A site made largely of strands poses a mixed chemical problem: a binder must cover nonpolar side chains while accommodating the backbone groups and charges beside them. Here the site belongs to the chemotaxis protein CheW from Methanomicrobiales, and the binder is a helical minibinder of 67 residues.

Target: MNLHSYYYDDESLNEPMPQEVEKSSQLMSQKTGEEKVVEFVIGLQEFAVNLFETKEVINSPEITPIPNAPPYIRGMTNLRGIITTVIDLKEFLNVKGSGSGTKRERVIILDPSLCHKSIGIVVDDVRSVQNYRAEDIDLTDRSKDRYQLGVIKKQLKLAGGKNKSDLVLLLDIKGIIQKIQDEL

Starting binder: GPDEIIQALFELIKQLDKQQSTLSEFADSSDGGEVNEKIKEKIYQLIEDLQDAAKFIWKLIKALAAQ

The two are predicted to dock like this:
């Protein structure tokens, strides 16, 4: 009989399994060589987040401000009985420029795997759901300070003449949530 | 393949969002004489149903993308 297999102690709680699970779930799209994303706009800058980091996209509801919250917390809303904190990414990322003032903003509700509380991010518009291959994403152009995992270069041709803004910033939304987690 | 269906489903969400906004503006701006309160209640219920449909469609997009 193997006494080592029978021996339990509290040090089994220090196994790296939880950390490996978190790491695996965030890297699942890289296994297929594809990145499926939601593209959105804040100001004049186009961003993307992984599709599976999102739960829902809605028209921006009425948002109640939270007293003494940091300026990047727009407030909270009751979404079908679930209190949801809404983050203003324009404020958090210091994005300059005004979007169209006539369009109703959108809120992207984040997947519960990112935070135990319900979190939404307000954006100027949600543009598309796209599938990019790994070679279309420059993962070496990343910045922890700007919460950027990489840059997507749109390769479709531009028969419409919209050539100027063909870069989409792949956003590190998990890093943002981790940074602000104590304020939520 | 599934990318074409995902695009169609995303466009459907955009149309549902437009209809939600149109219905909301109508119900919120209507005078007391144009629509009675029972009809307004049904319009608000329709808006909720459209929101639920859009949420379901987003889940379907994610399921298709996961294949």
């Amino acid at each position: 009989m193997n006494l080592h297999s029978y021996y339990y102690d509290d040090e089994s709680l220090n196994e790296p399994m939880p950390q490996e699970v978190e790491k695996s779930s965030q890297l699942m799209s890289q296994k297929t060589g594809e990145e499926k994303v939601v593209e959105f706009v804040i100001g004049l800058q186009e961003f993307a987040v992984n599709l599976f980091e999102t739960k829902e996209v809605i028209n921006s509801p009425e948002i109640t401000p939270i007293p003494n919250a940091p300026p990047y917390i727009r407030g909270m809303t009751n979404l079908r009985g679930i209190i949801t904190t809404v983050i203003d990414l324009k404020e958090f990322l210091n994005v300059k420029g005004s979007g169209s003032g006539t369009k109703r903003e959108r809120v992207i509700i984040l997947d519960p795997s990112l935070c135990h509380k319900s979190i939404g991010i307000v954006v100027d518009d949600v543009r598309s759901v796209q599938n990019y291959r790994a070679e279309d994403i420059d993962l070496t152009d990343r910045s922890k300070d700007r919460y950027q995992l990489g840059v997507i270069k749109k390769q479709l041709k531009l028969a419409g003449g919209k050539n100027k803004s063909d870069l989409v910033l792949l956003l590190d939304i998990k890093g943002i949530i981790q940074k602000i987690q104590d304020e939520l | 393949g599934p990318d074409e269906i995902i695009q169609a489903l995303f466009e459907l969400i955009k149309q549902l969002d437009k209809q939600q906004s149109t219905l909301s503006e109508f119900a919120d701006s209507s005078d007391g004489g144009e629509v009675n309160e029972k009809i307004k209640e049904k319009i608000y219920q329709l808006i909720e149903d459209l929101q639920d449909a859009a949420k379901f469609i987003w889940k379907l997009i994610k399921a298709l993308a996961a294949q």

Every structure and outcome below is a computed prediction, with no laboratory measurement behind it. Each round edits the parent, meaning the best design so far, and edited residues always belong to the binder.

## Round 1: position 54

The first edit is arginine in place of Ala54, a helix 2 residue with no steady target contact. With it, the binder's predicted hold on the target loosens. Arg54 hydrogen-bonds to the target's Val57 backbone and rests against Ile58, and salt bridges form elsewhere, so the contacts do not explain the loss.

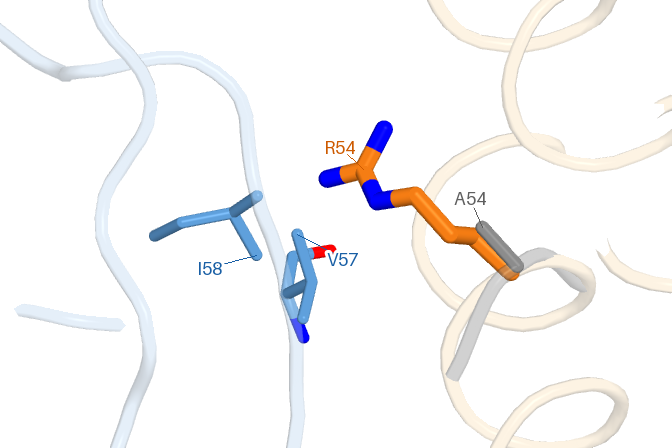
Arginine in place of Ala54 near target Val57 and Ile58, with the old side chain gray, the new one orange and target residues blue. The close-ups each come from a single predicted structure, whose polar contacts are dashed; a bond that most other predictions lack is treated as absent in the text.

## Round 2: positions 10 and 66

Isoleucine in place of Phe10 comes with tyrosine in place of Ala66. Phe10, on helix 1, lies along target Val126, Arg127, Ser128 and Val129, while Ala66 touches target Phe52. Predicted binding is far weaker than the parent's. The binder shifts, with Tyr66 still on Phe52 but Ile10 reaching only Ser128 and Val129. Reduced strand coverage may matter, though either edit could be responsible.

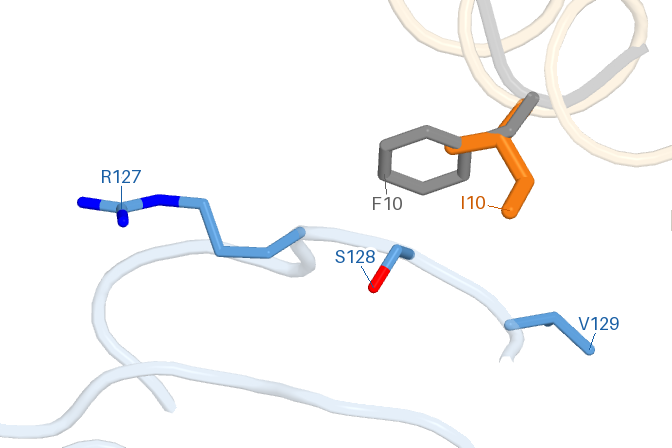
Isoleucine in place of Phe10 near target Arg127, Ser128 and Val129, with the parent laid onto the new pose.

## Round 3: position 65

Glutamine in place of Ala65 alters a residue nestled against target Lys36 and Phe52. Judged against the parent, the modelled hold is far looser. No reliable bound arrangement emerges, perhaps because the longer side chain lacks room.

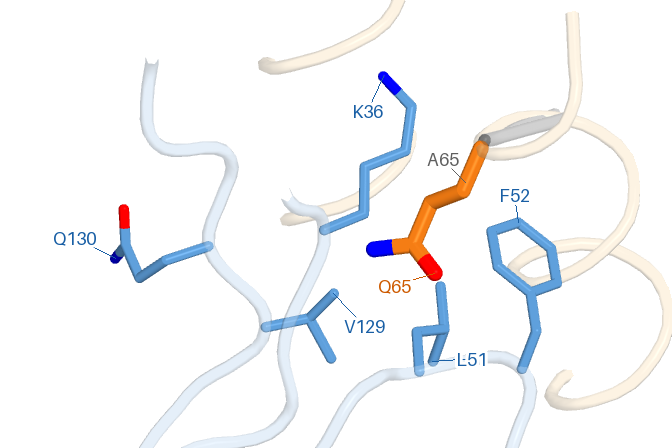
Glutamine in place of Ala65, laid onto the parent's pose near target Lys36, Leu51 and Phe52.

## Round 4: position 20

Next comes glutamate in place of Gln20, a helix 1 residue that only grazes target Asn59. This is a predicted gain for binding, and the variant becomes the parent. Glu20 hydrogen-bonds to Asn59 and forms a salt bridge with target Arg104. A negative charge on a similarly sized side chain probably suits that positive neighbor.

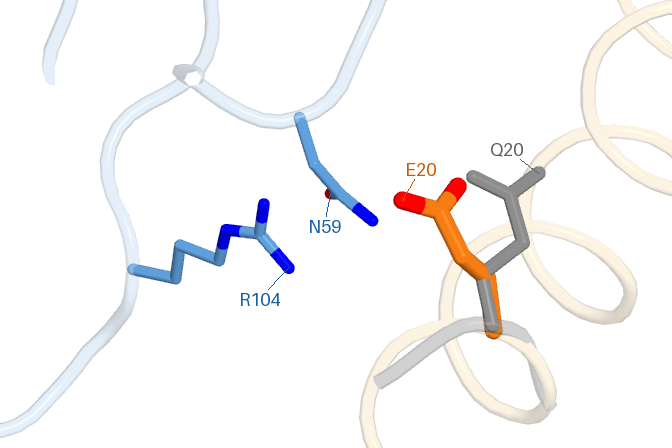
Glutamate in place of Gln20 near target Asn59 and Arg104.

## Round 5: positions 61 and 62

Valine in place of Ile61 accompanies arginine in place of Lys62. Both original residues touch target Leu51, and Lys62 also meets target Phe52, hydrogen-bonds to the Thr54 backbone and pairs with Asp111. Computed binding worsens. Of these contacts, only the one with Phe52 disappears. That loss or valine's smaller surface could account for the result.

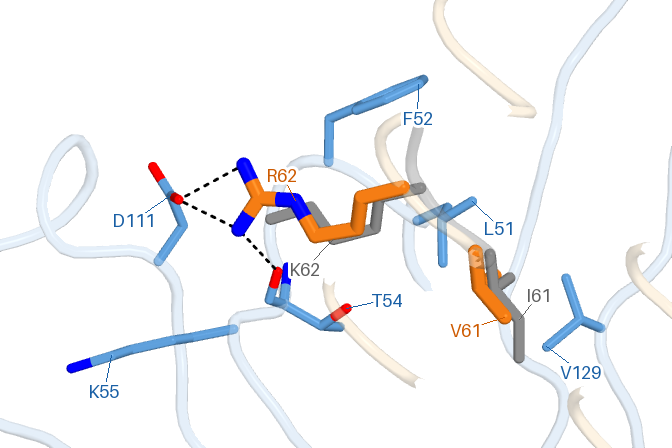
Valine in place of Ile61 and arginine in place of Lys62 near target Leu51, Phe52, Thr54 and Asp111.

## Round 6: position 20

Alanine in place of Glu20 changes the partner of target Asn59 and Arg104. This binder is predicted to engage the target less tightly than the parent does. Ala20 makes no lasting contact, supporting the inference that the carboxylate is useful.

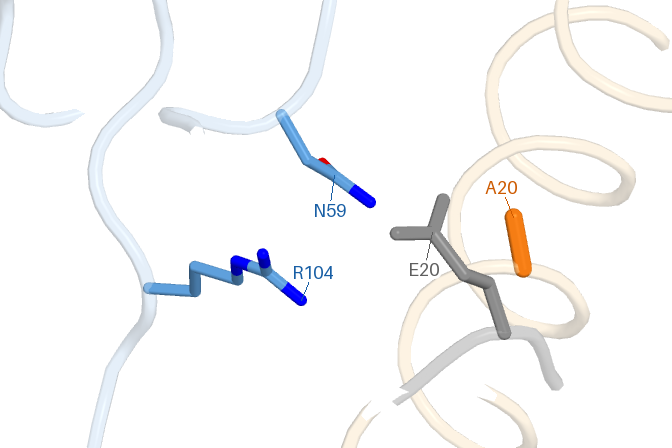
Alanine in place of Glu20 near target Asn59 and Arg104.

## Round 7: position 10

Glutamate in place of Phe10 puts a charge where the ring covers target Val126 through Val129. With this edit, the predicted hold loosens sharply. Glu10 touches Ser128 and Val129 and hydrogen-bonds to the latter's backbone, but leaves Val126 and Arg127, while binder Ile61 loses target Leu51. One hydrogen bond apparently cannot replace broad nonpolar packing.

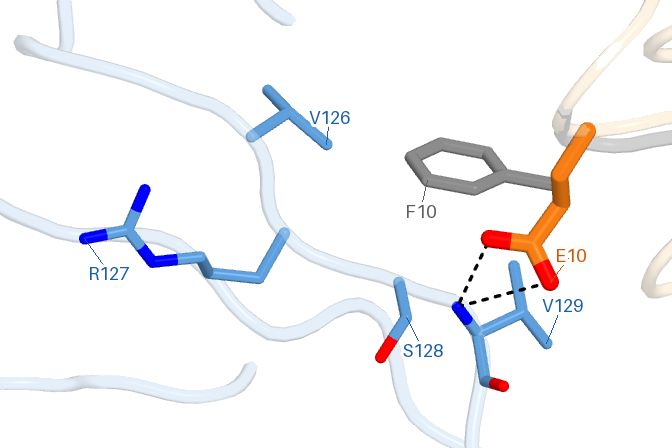
Glutamate in place of Phe10 beside target Val126 through Val129.

## Round 8: positions 17 and 51

Serine in place of Asp17 is paired with lysine in place of Gln51. Asp17 leans on target Asn59 and bonds to it through its own backbone, while Gln51 brushes target Arg80. Modelled binding is stronger than the parent's, and both edits carry forward. Ser17 keeps the backbone hydrogen bond, and Lys51's backbone makes one to Arg80. The added bond may help, but neither edit is tested alone.

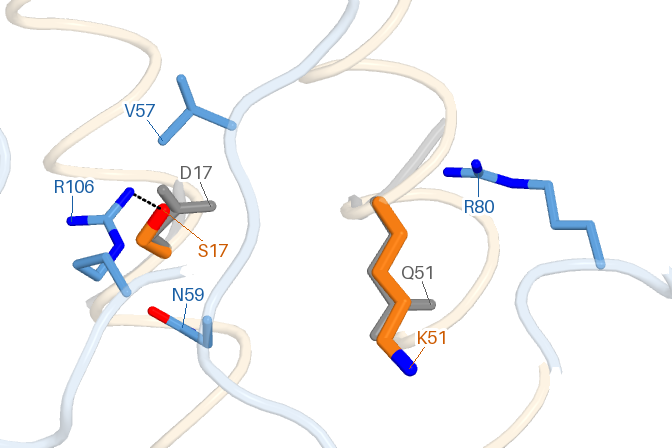
Serine in place of Asp17 and lysine in place of Gln51 near target Asn59 and Arg80.

## Round 9: positions 21 and 54

Aspartate in place of Ser21 joins arginine in place of Ala54. Ser21 hydrogen-bonds to target Asn59 and Arg104, whereas Ala54 has no regular partner. Against the parent, the predicted hold is neither firmer nor looser, and neither edit is kept. Asp21 still contacts both residues and pairs with target Arg106, and Arg54 again bonds to the target's Val57 backbone. Binder Glu20 loses its bond to Asn59, possibly offsetting these additions.

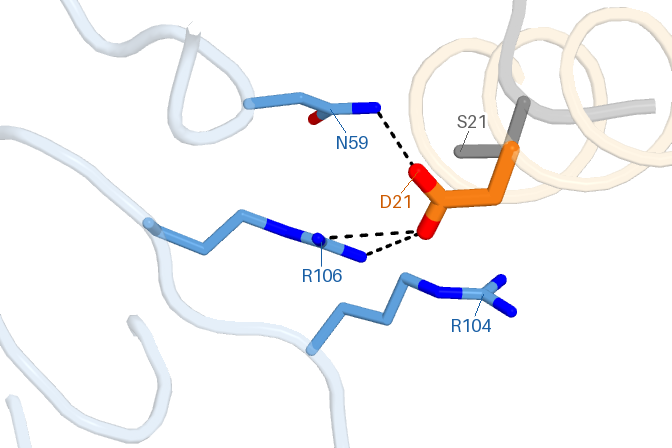
Aspartate in place of Ser21 near target Asn59, Arg104 and Arg106.

## Round 10: position 45

Glutamate in place of Gln45 changes a helix 2 residue with no persistent target contact. The edit is computed to be binding-neutral, and the parent stays. Glu45 also finds no partner, so its charge is probably too remote to matter.

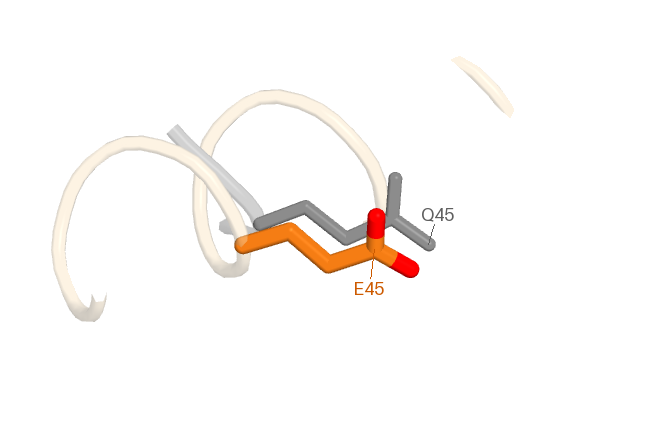
Glutamate in place of Gln45, with no target residue close enough to draw.

## Round 11: position 58

The edit is serine in place of Trp58, which sits among target Val38, Leu51, Lys55, Glu56, Val57 and Val129 and hydrogen-bonds to Thr54. Predicted binding worsens greatly. The variant cannot be placed on the target with confidence, plausibly because serine fills little of the space that tryptophan's rings occupy.

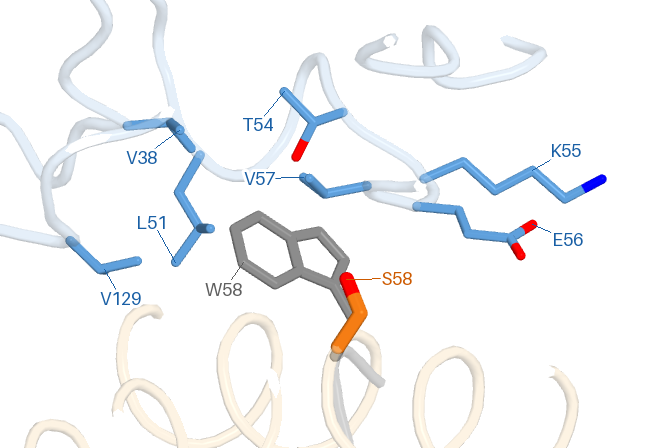
Serine in place of Trp58, laid onto the parent's pose near target Val38, Leu51, Thr54, Val57 and Val129.

## Round 12: position 21

Aspartate in place of Ser21, the partner of target Asn59 and Arg104, now appears alone. This binder is expected to engage the target about as tightly as the parent, which is retained. Asp21 bonds to Asn59 and forms salt bridges with target Arg104 and Arg106. These may only repay the cost of drawing charged groups out of water.

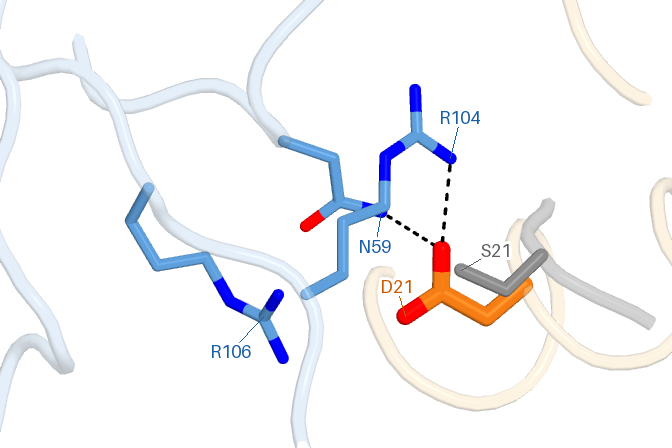
Aspartate in place of Ser21 beside target Asn59, Arg104 and Arg106.

## Round 13: positions 20 and 51

Phenylalanine in place of Glu20 comes with threonine in place of Lys51. In this parent, Glu20 hydrogen-bonds to target Asn59, and Lys51's backbone to target Arg80. With these edits, the modelled hold loosens greatly. Each new residue merely skims its partner. Losing both bonds is a likely cause, though their shares are unknown.

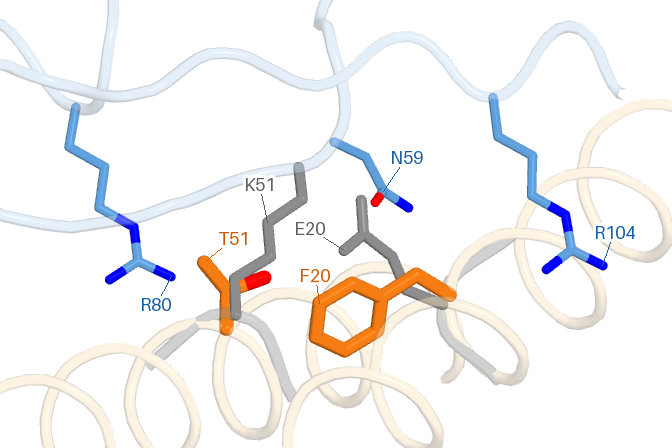
Phenylalanine in place of Glu20 and threonine in place of Lys51 near target Asn59, Arg80 and Arg104.

## Round 14: position 10

Methionine in place of Phe10 exchanges the ring along target Val126 through Val129 for a flexible nonpolar chain. Predicted binding is weaker than the parent's. Met10 reaches only Ser128 and Val129. The penalty is milder than glutamate's, suggesting that both nonpolar character and the ring's breadth matter.

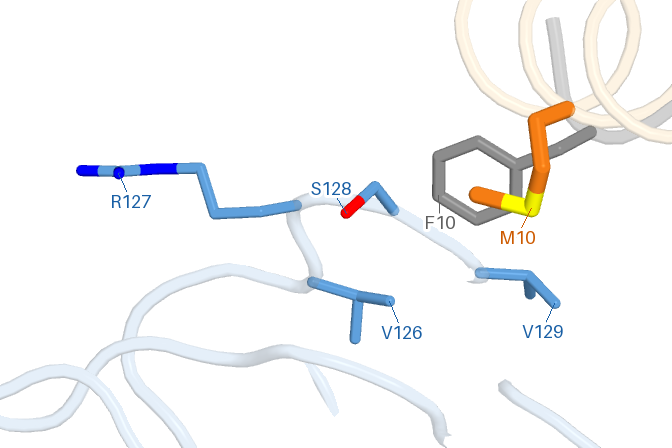
Methionine in place of Phe10 beside target Val126 through Val129.

## Round 15: positions 61 and 65

Histidine in place of Ile61 and valine in place of Ala65 alter residues touching target Leu51 and Lys36, respectively. Judged against the parent, the computed hold is far looser. The binder docks differently, with His61 on target Val57 and Val65's backbone bonded to target Asn59. Added polarity at 61 or bulk at 65 may disfavor the original fit.

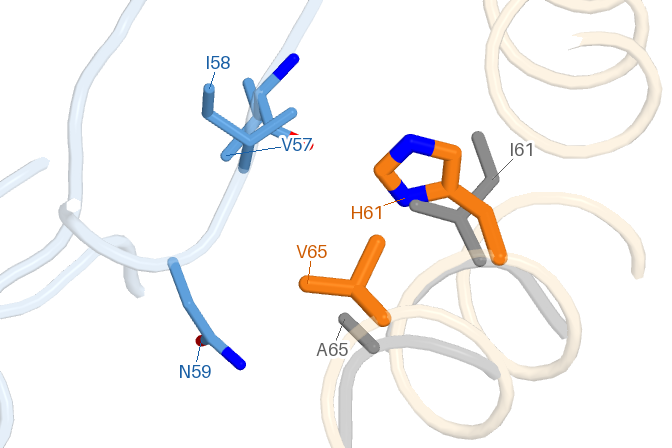
Histidine in place of Ile61 and valine in place of Ala65 near target Val57, Ile58 and Asn59, with the parent laid onto the new pose.

## Round 16: positions 51 and 55

Glutamine in place of Lys51 accompanies alanine in place of Lys55. Lys51's backbone bonds to target Arg80, while binder Lys55 rests on target Glu56, near the like charges of the target's own Lys55 and Arg80. The pair is predicted to be binding-neutral and is not kept. Gln51 makes no steady contact, and Ala55 scarcely reaches Glu56 and Arg80. Relief from repulsion may balance the lost contacts.

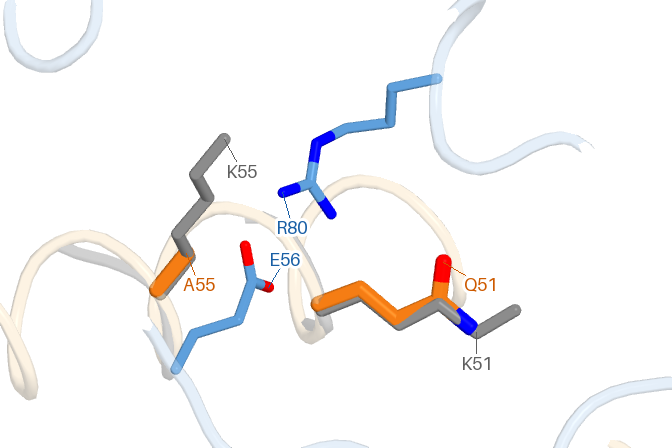
Glutamine in place of Lys51 and alanine in place of Lys55 near target Glu56 and Arg80, with the parent laid onto the new pose.

## What the predictions favor

The best design comes from round 8. It carries Ser17, Glu20 and Lys51, has a confidently modelled interface, and is predicted to bind more strongly than the starting binder.

Final binder: GPDEIIQALFELIKQLSKQESTLSEFADSSDGGEVNEKIKEKIYQLIEDLKDAAKFIWKLIKALAAQ

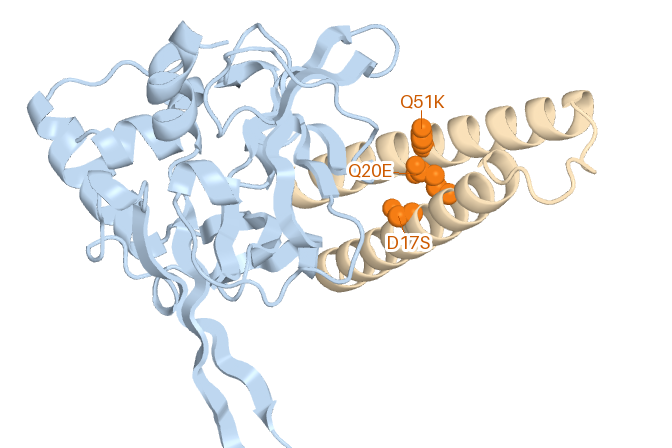
The final complex, with the target pale blue, the binder pale orange and side chains that differ from the start as orange spheres.

The predictions favor two aromatic anchors on the binder: Phe10 along the target's Val126 to Val129 strand, and Trp58 among target Val38, Leu51, Val57 and Val129. Nearby, they favor a small Ala65 and keeping nonpolar Ile61 and positive Lys62 against target Leu51 and Asp111, respectively, although the evidence for 61 and 62 comes from paired edits.

On the polar side, they favor glutamate at binder position 20, facing target Asn59 and Arg104, along with the combination of Ser17 and Lys51. They argue against shrinking either anchor, placing an acid at 10 or enlarging 65. Extra salt bridges, as at 21, do not necessarily improve predicted binding.